# Editing a minibinder against YifE

The target is the UPF0438 protein YifE from Litoribrevibacter, or possibly one domain of it: MDKNSFLSGRTFYDVQHFPNGFSREGVFSIRESELLSDCGHTISQLNSGSVEPQNPDQEKMLEFLQGKRDPETDLERIWSKYQTHLNKQYIAMRTMYTETGSSHQESDSSDF

The starting design is an 88-residue minibinder: SSEEVREKAEPIKEIYKDNGYDDELADKFVAAVIDGEPIDEKDVEKIAPSPKFAKNVLTRLEIAGEKGDPEKMISILLSAIIAVEQSQ

Structure prediction before any mutation:
């Protein structure tokens, strides 16, 4: 996978879910954040169907996005991690602490 | 397990309702996840900004359903709502 195959000239950002940027929330490393910022716009457009794949790397990415295979590249794993994070936020909001850390940690001990 | 899937799928109905979607539409997507009910392209078009988006979503849902991966189907349905929100 060549990240140059996914550059769009537009920085990908998500101020609603990552108001301080991708690297400041403890979800992505600096390298992951840069890849997501550089490539995420193109991936989002492929995912929505707004554009057709423009090169072989984008054709392979579309196969992953369509669920035809598991992630195999760093960029595919980063995108999967991004989507998983957003989906968990939505589920957590609706299940009202069903997925909170209370089952992992005694809440009293979390004073530290 | 099927109970974990049901537990994860049930919030989808409230999320769809809060985003202004019809209860019957949300019920159809939940039934597709839990019971494997077929998904109508016209129903997917209701949660999509374009027919091409709807086709891609439907393709992803059908593939996940064929693989027996209901958690993936839930993920796809939530990602569609997020994508519509981001297209605003």

The site is mostly helical. Binder helix 4 lies along target residues S48, G49 and L65 through K68. Binder helix 5 meets the target helix carrying Q83, L86, N87, Y90 and I91, while binder helix 1 reaches target Y90, R94 and T95. All structures and outcomes here come from computed predictions assessed at the interface, with nothing measured.

## 1. What does E to K at position 4 do?

The variant comes out about level with its parent, the best design so far, and is set aside. This helix 1 position makes no steady target contact with either charge.

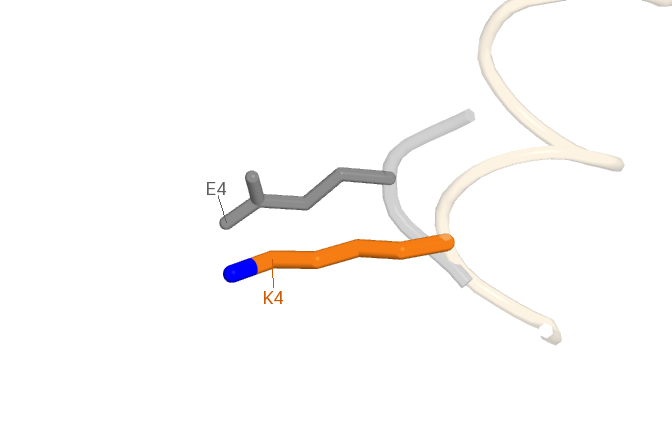
E to K at position 4, with the old binder overlaid on the new pose: the old side chain is gray, the new one orange, and target residues, blue in close-ups, are too distant to appear. Throughout, dashed lines are the polar contacts of just the one model drawn; only those that persist from model to model count as bonds in the text.

## 2. How does S to Q at position 79 fare?

The prediction is essentially unchanged, so the parent stays. On helix 5, serine's hydrogen bond to target Q83 gives way to glutamine resting against it. Binder N56 gains contact with target Q66 while binder I63 loses target G67, changes that may offset each other.

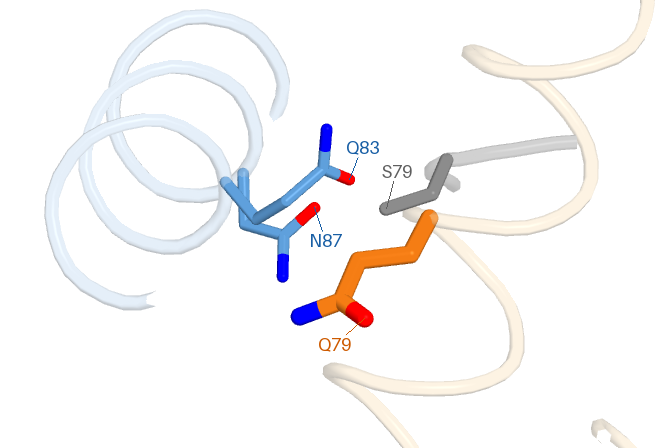
S to Q at position 79, with target Q83 and N87.

## 3. Does E to N at position 14 matter?

It makes little predicted difference and is not kept. Neither side chain engages the target steadily from helix 1, and binder L78 loses its contact with target N87 at no apparent cost.

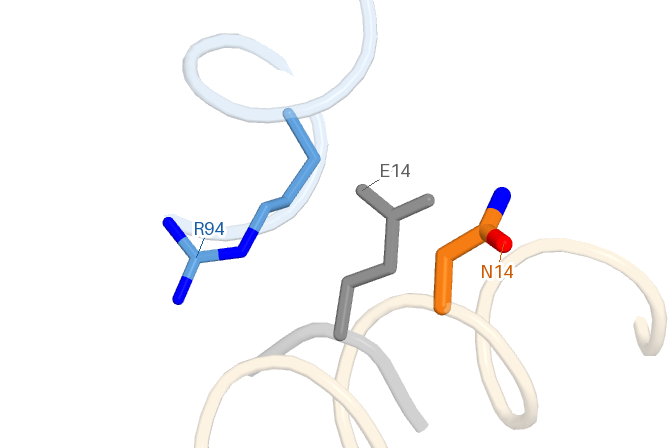
E to N at position 14, near target R94.

## 4. What follows from F to D at position 53?

This variant comes out behind and is dropped. The helix 4 phenylalanine lies against target S48, whereas with aspartate the binder cannot be placed reliably. A small, charged group is probably a poor substitute for the ring's broad surface.

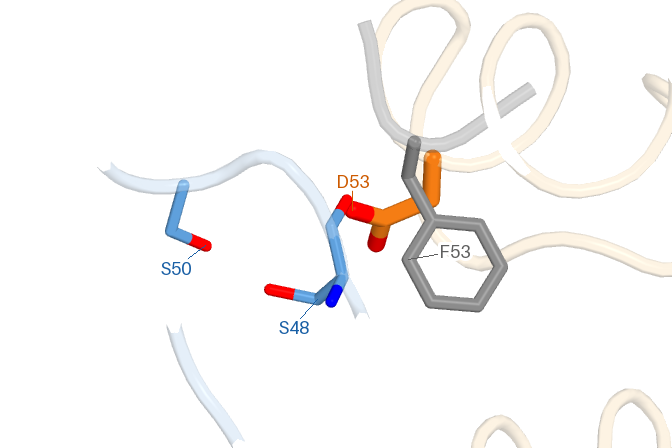
F to D at position 53, with target S48 and S50.

## 5. What about S to M at position 75?

The two designs roughly tie, and serine stays. From helix 5, it hydrogen-bonds to target N87 through both backbone and side chain. Methionine keeps the backbone bond and leans on target T84 and N87, perhaps making up for the lost bond.

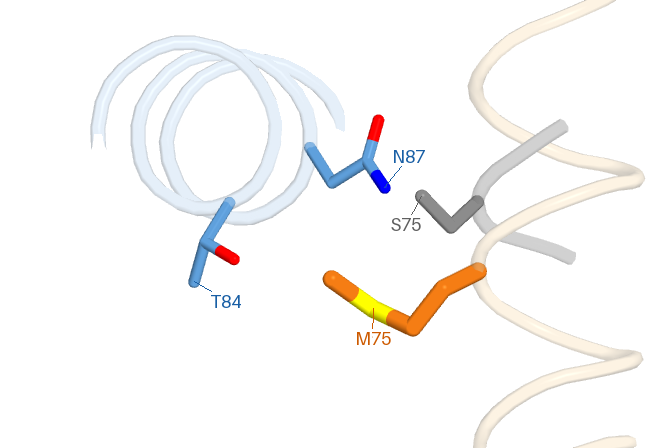
S to M at position 75, beside target T84 and N87.

## 6. Where does N to K at position 56 lead?

It puts the variant behind the parent, which stands. The helix 4 asparagine only grazes target L46, N47, G49 and Q66, yet lysine leaves the binding arrangement uncertain. There may be too little room for a long, charged side chain.

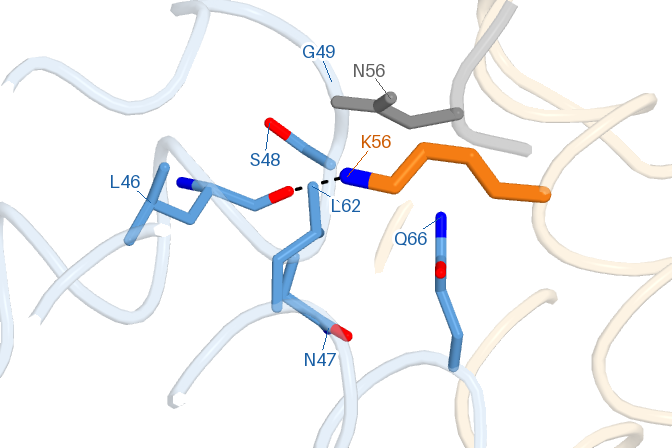
N to K at position 56, among target L46, N47, S48, G49, L62 and Q66.

## 7. What happens with K to G at position 52?

The variant comes out far ahead in the prediction and becomes the parent. Lysine, on helix 4, touches target G49 and forms a salt bridge with target E52, while glycine merely brushes target N47, S48 and G49. Elsewhere, binder N56 now meets target Q66, and binder L78 meets target Y90. Removing the side chain may let the binder settle in a way that outweighs an exposed salt bridge.

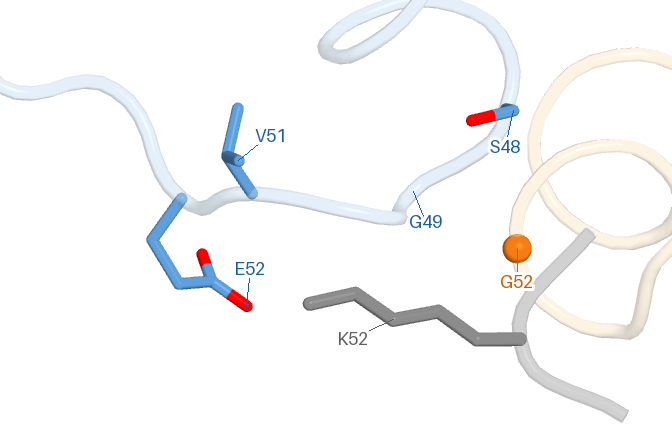
K to G at position 52, with target S48, G49, V51 and E52.

## 8. How does N to S at position 19 compare?

It falls behind and is discarded. On helix 1, asparagine hydrogen-bonds to target Y90, while the shorter serine bonds to target R94. Binder K72 and R60 pick up target D111 and F112, respectively, but binder S75 loses a hydrogen bond to target N87 and binder L78 loses target Y90. Contacts with the target's tail seem not to repay those lost on its helix.

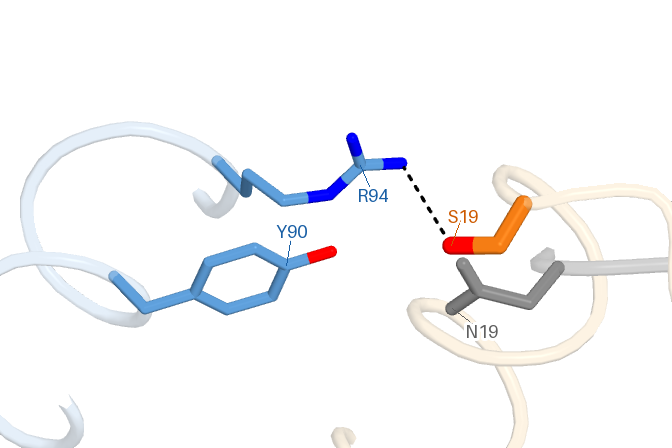
N to S at position 19, with target Y90 and R94.

## 9. Does K to M at position 8 change anything?

Yes, the variant trails the parent, so lysine stays. Neither residue holds a target contact from this helix 1 position, and the contacts do not explain the result.

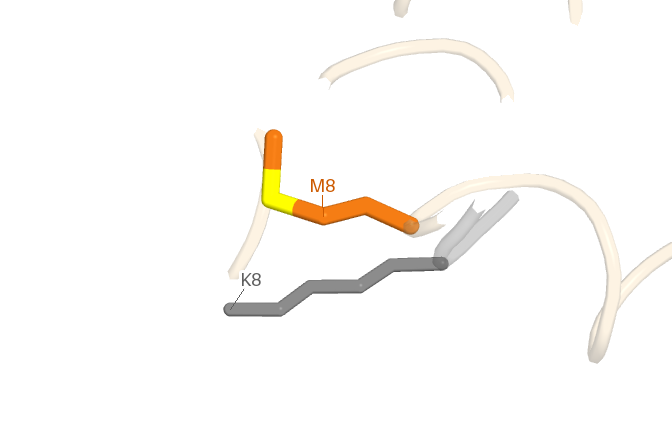
K to M at position 8, with no target residue near enough to draw.

## 10. What comes of I to Q at position 82?

The prediction puts it far behind, and the parent remains. The helix 5 isoleucine nestles against target L86, N87 and Y90; with glutamine, no dependable arrangement emerges. A polar amide is likely ill suited to a patch lined by leucine and an aromatic ring.

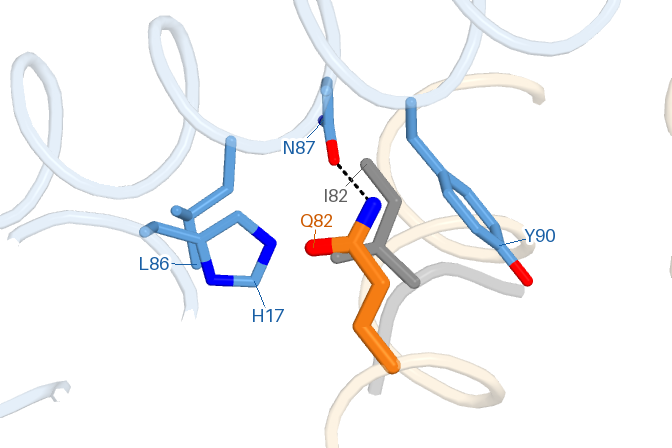
I to Q at position 82, with target H17, L86, N87 and Y90.

## 11. How does I to L at position 15 turn out?

Leucine comes out behind and is not adopted. Both isomers reach from helix 1 to target Y90 and R94. The contacts alone give no reason, though the different branching may alter the fit.

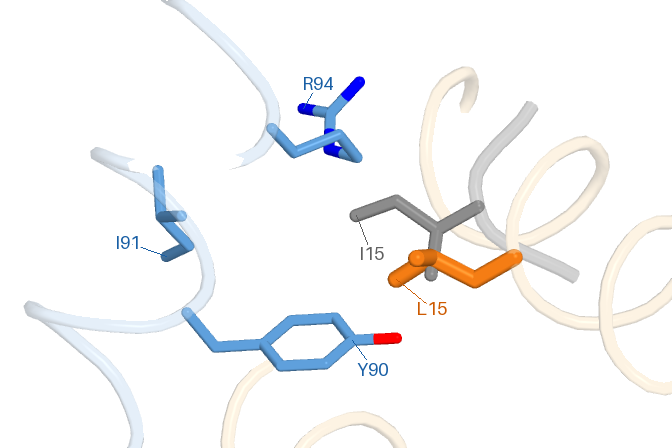
I to L at position 15, with target Y90, I91 and R94.

## 12. What is the effect of I to Y at position 81?

The variant lands behind, so isoleucine stays. On helix 5, tyrosine turns a glancing touch on target Y90 into fuller contact, but binder N19 loses its hydrogen bond to that residue. The larger ring may disturb a more useful interaction than it adds.

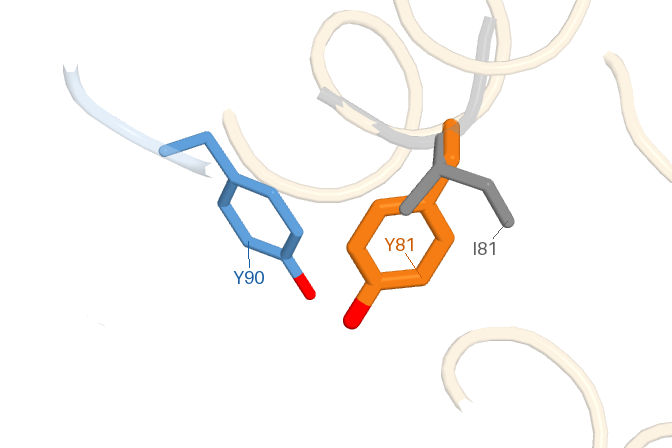
I to Y at position 81, beside target Y90.

## 13. Where does S to T at position 75 land?

It finishes behind the parent and is left out. Threonine only skims target N87, losing both of serine's hydrogen bonds. Since the larger methionine is tolerated in the earlier parent, the trouble may be branching next to the backbone rather than size.

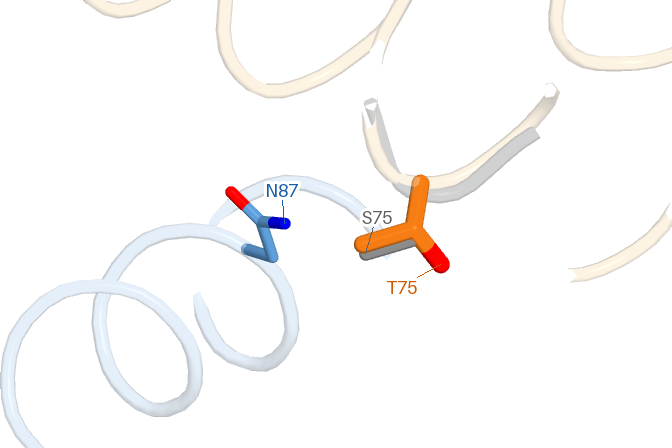
S to T at position 75, beside target N87.

## 14. What does E to K at position 62 bring?

This variant comes out ahead and becomes the parent, keeping G52. Neither side chain on helix 4 contacts the target steadily, so direct contacts offer no explanation. A longer-range effect of reversing the charge is possible.

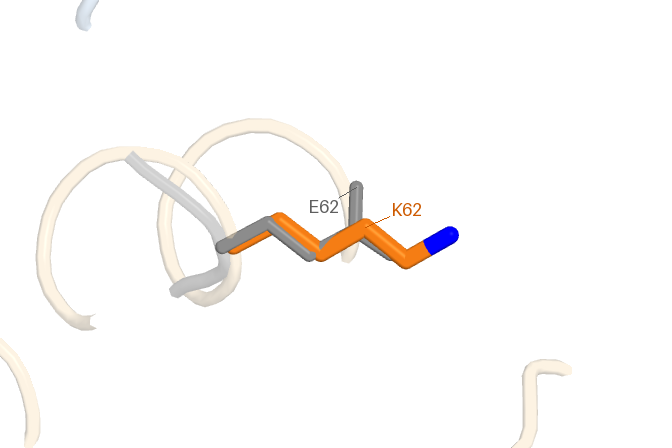
E to K at position 62, with no target residue in drawing range.

## 15. How does I to P at position 63 play out?

It falls far behind and is dropped. Isoleucine rests against target K68, while the proline variant has no trustworthy placement. Proline lacks the backbone NH that helices use for hydrogen bonding, so it probably distorts helix 4.

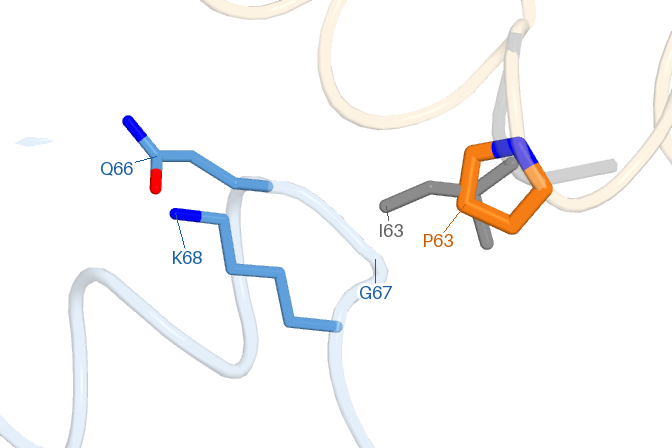
I to P at position 63, overlaid on the parent's pose, with target Q66, G67 and K68.

## 16. What happens with L to I at position 78?

The variant moves ahead in the prediction, and the edit is kept. Both helix 5 residues sit against target N87, Y90 and I91, but binder T59 now also meets target Q66. The altered shape may adjust how the helices sit together on the target.

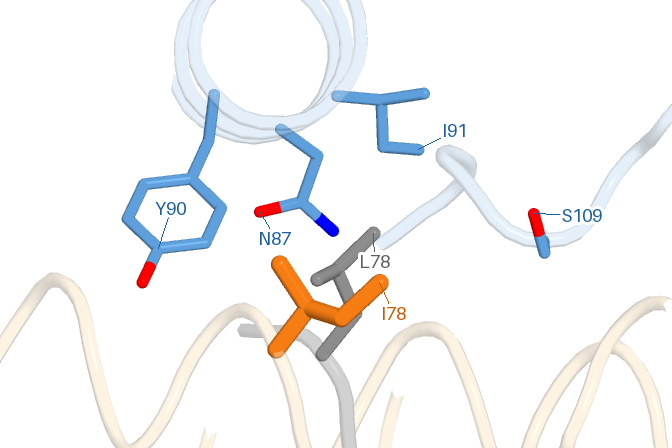
L to I at position 78, with target N87, Y90, I91 and S109.

## What does YifE want from a binder?

The best design combines K to G at position 52, E to K at position 62 and L to I at position 78. It comes out far ahead of the start, with a confidently predicted interface.

Its sequence is: SSEEVREKAEPIKEIYKDNGYDDELADKFVAAVIDGEPIDEKDVEKIAPSPGFAKNVLTRLKIAGEKGDPEKMISILISAIIAVEQSQ

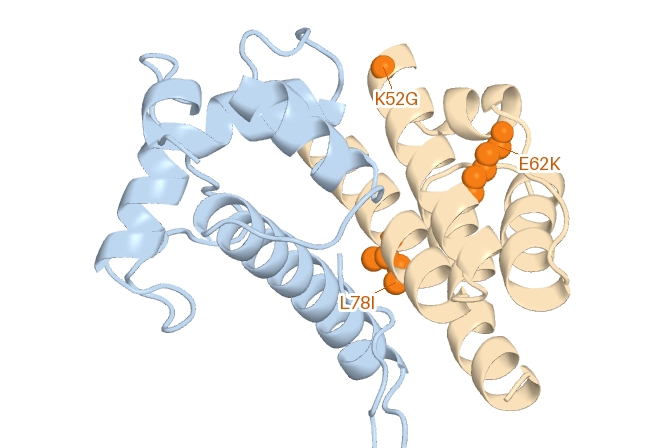
The final complex, with the target pale blue, the binder pale orange and side chains that differ from the start as orange spheres.

The predictions favor nonpolar side chains around target Y90, supplied by isoleucines at binder positions 15, 78, 81 and 82. Shape appears to count, since isoleucine is ahead of leucine at both 15 and 78. Polar links border this patch: binder N19 hydrogen-bonds to target Y90, binder S75 and S79 bond to target N87, and binder D18 forms a salt bridge with target R94.

Along binder helix 4, the predictions favor glycine at 52, an aromatic F53 against target N47 and S48, and a compact N56 that bonds to target Q66 and the backbone of target L46 and N47. Binder T59, R60 and I63 extend the contact across target L65, Q66 and K68. Lysine is preferred to glutamate at binder position 62, for unclear reasons.

In the binder, the predictions argue against aspartate at 53, lysine at 56, serine at 19, threonine at 75, tyrosine at 81 and methionine at 8, and most strongly against polar glutamine at 82 or helix-breaking proline at 63.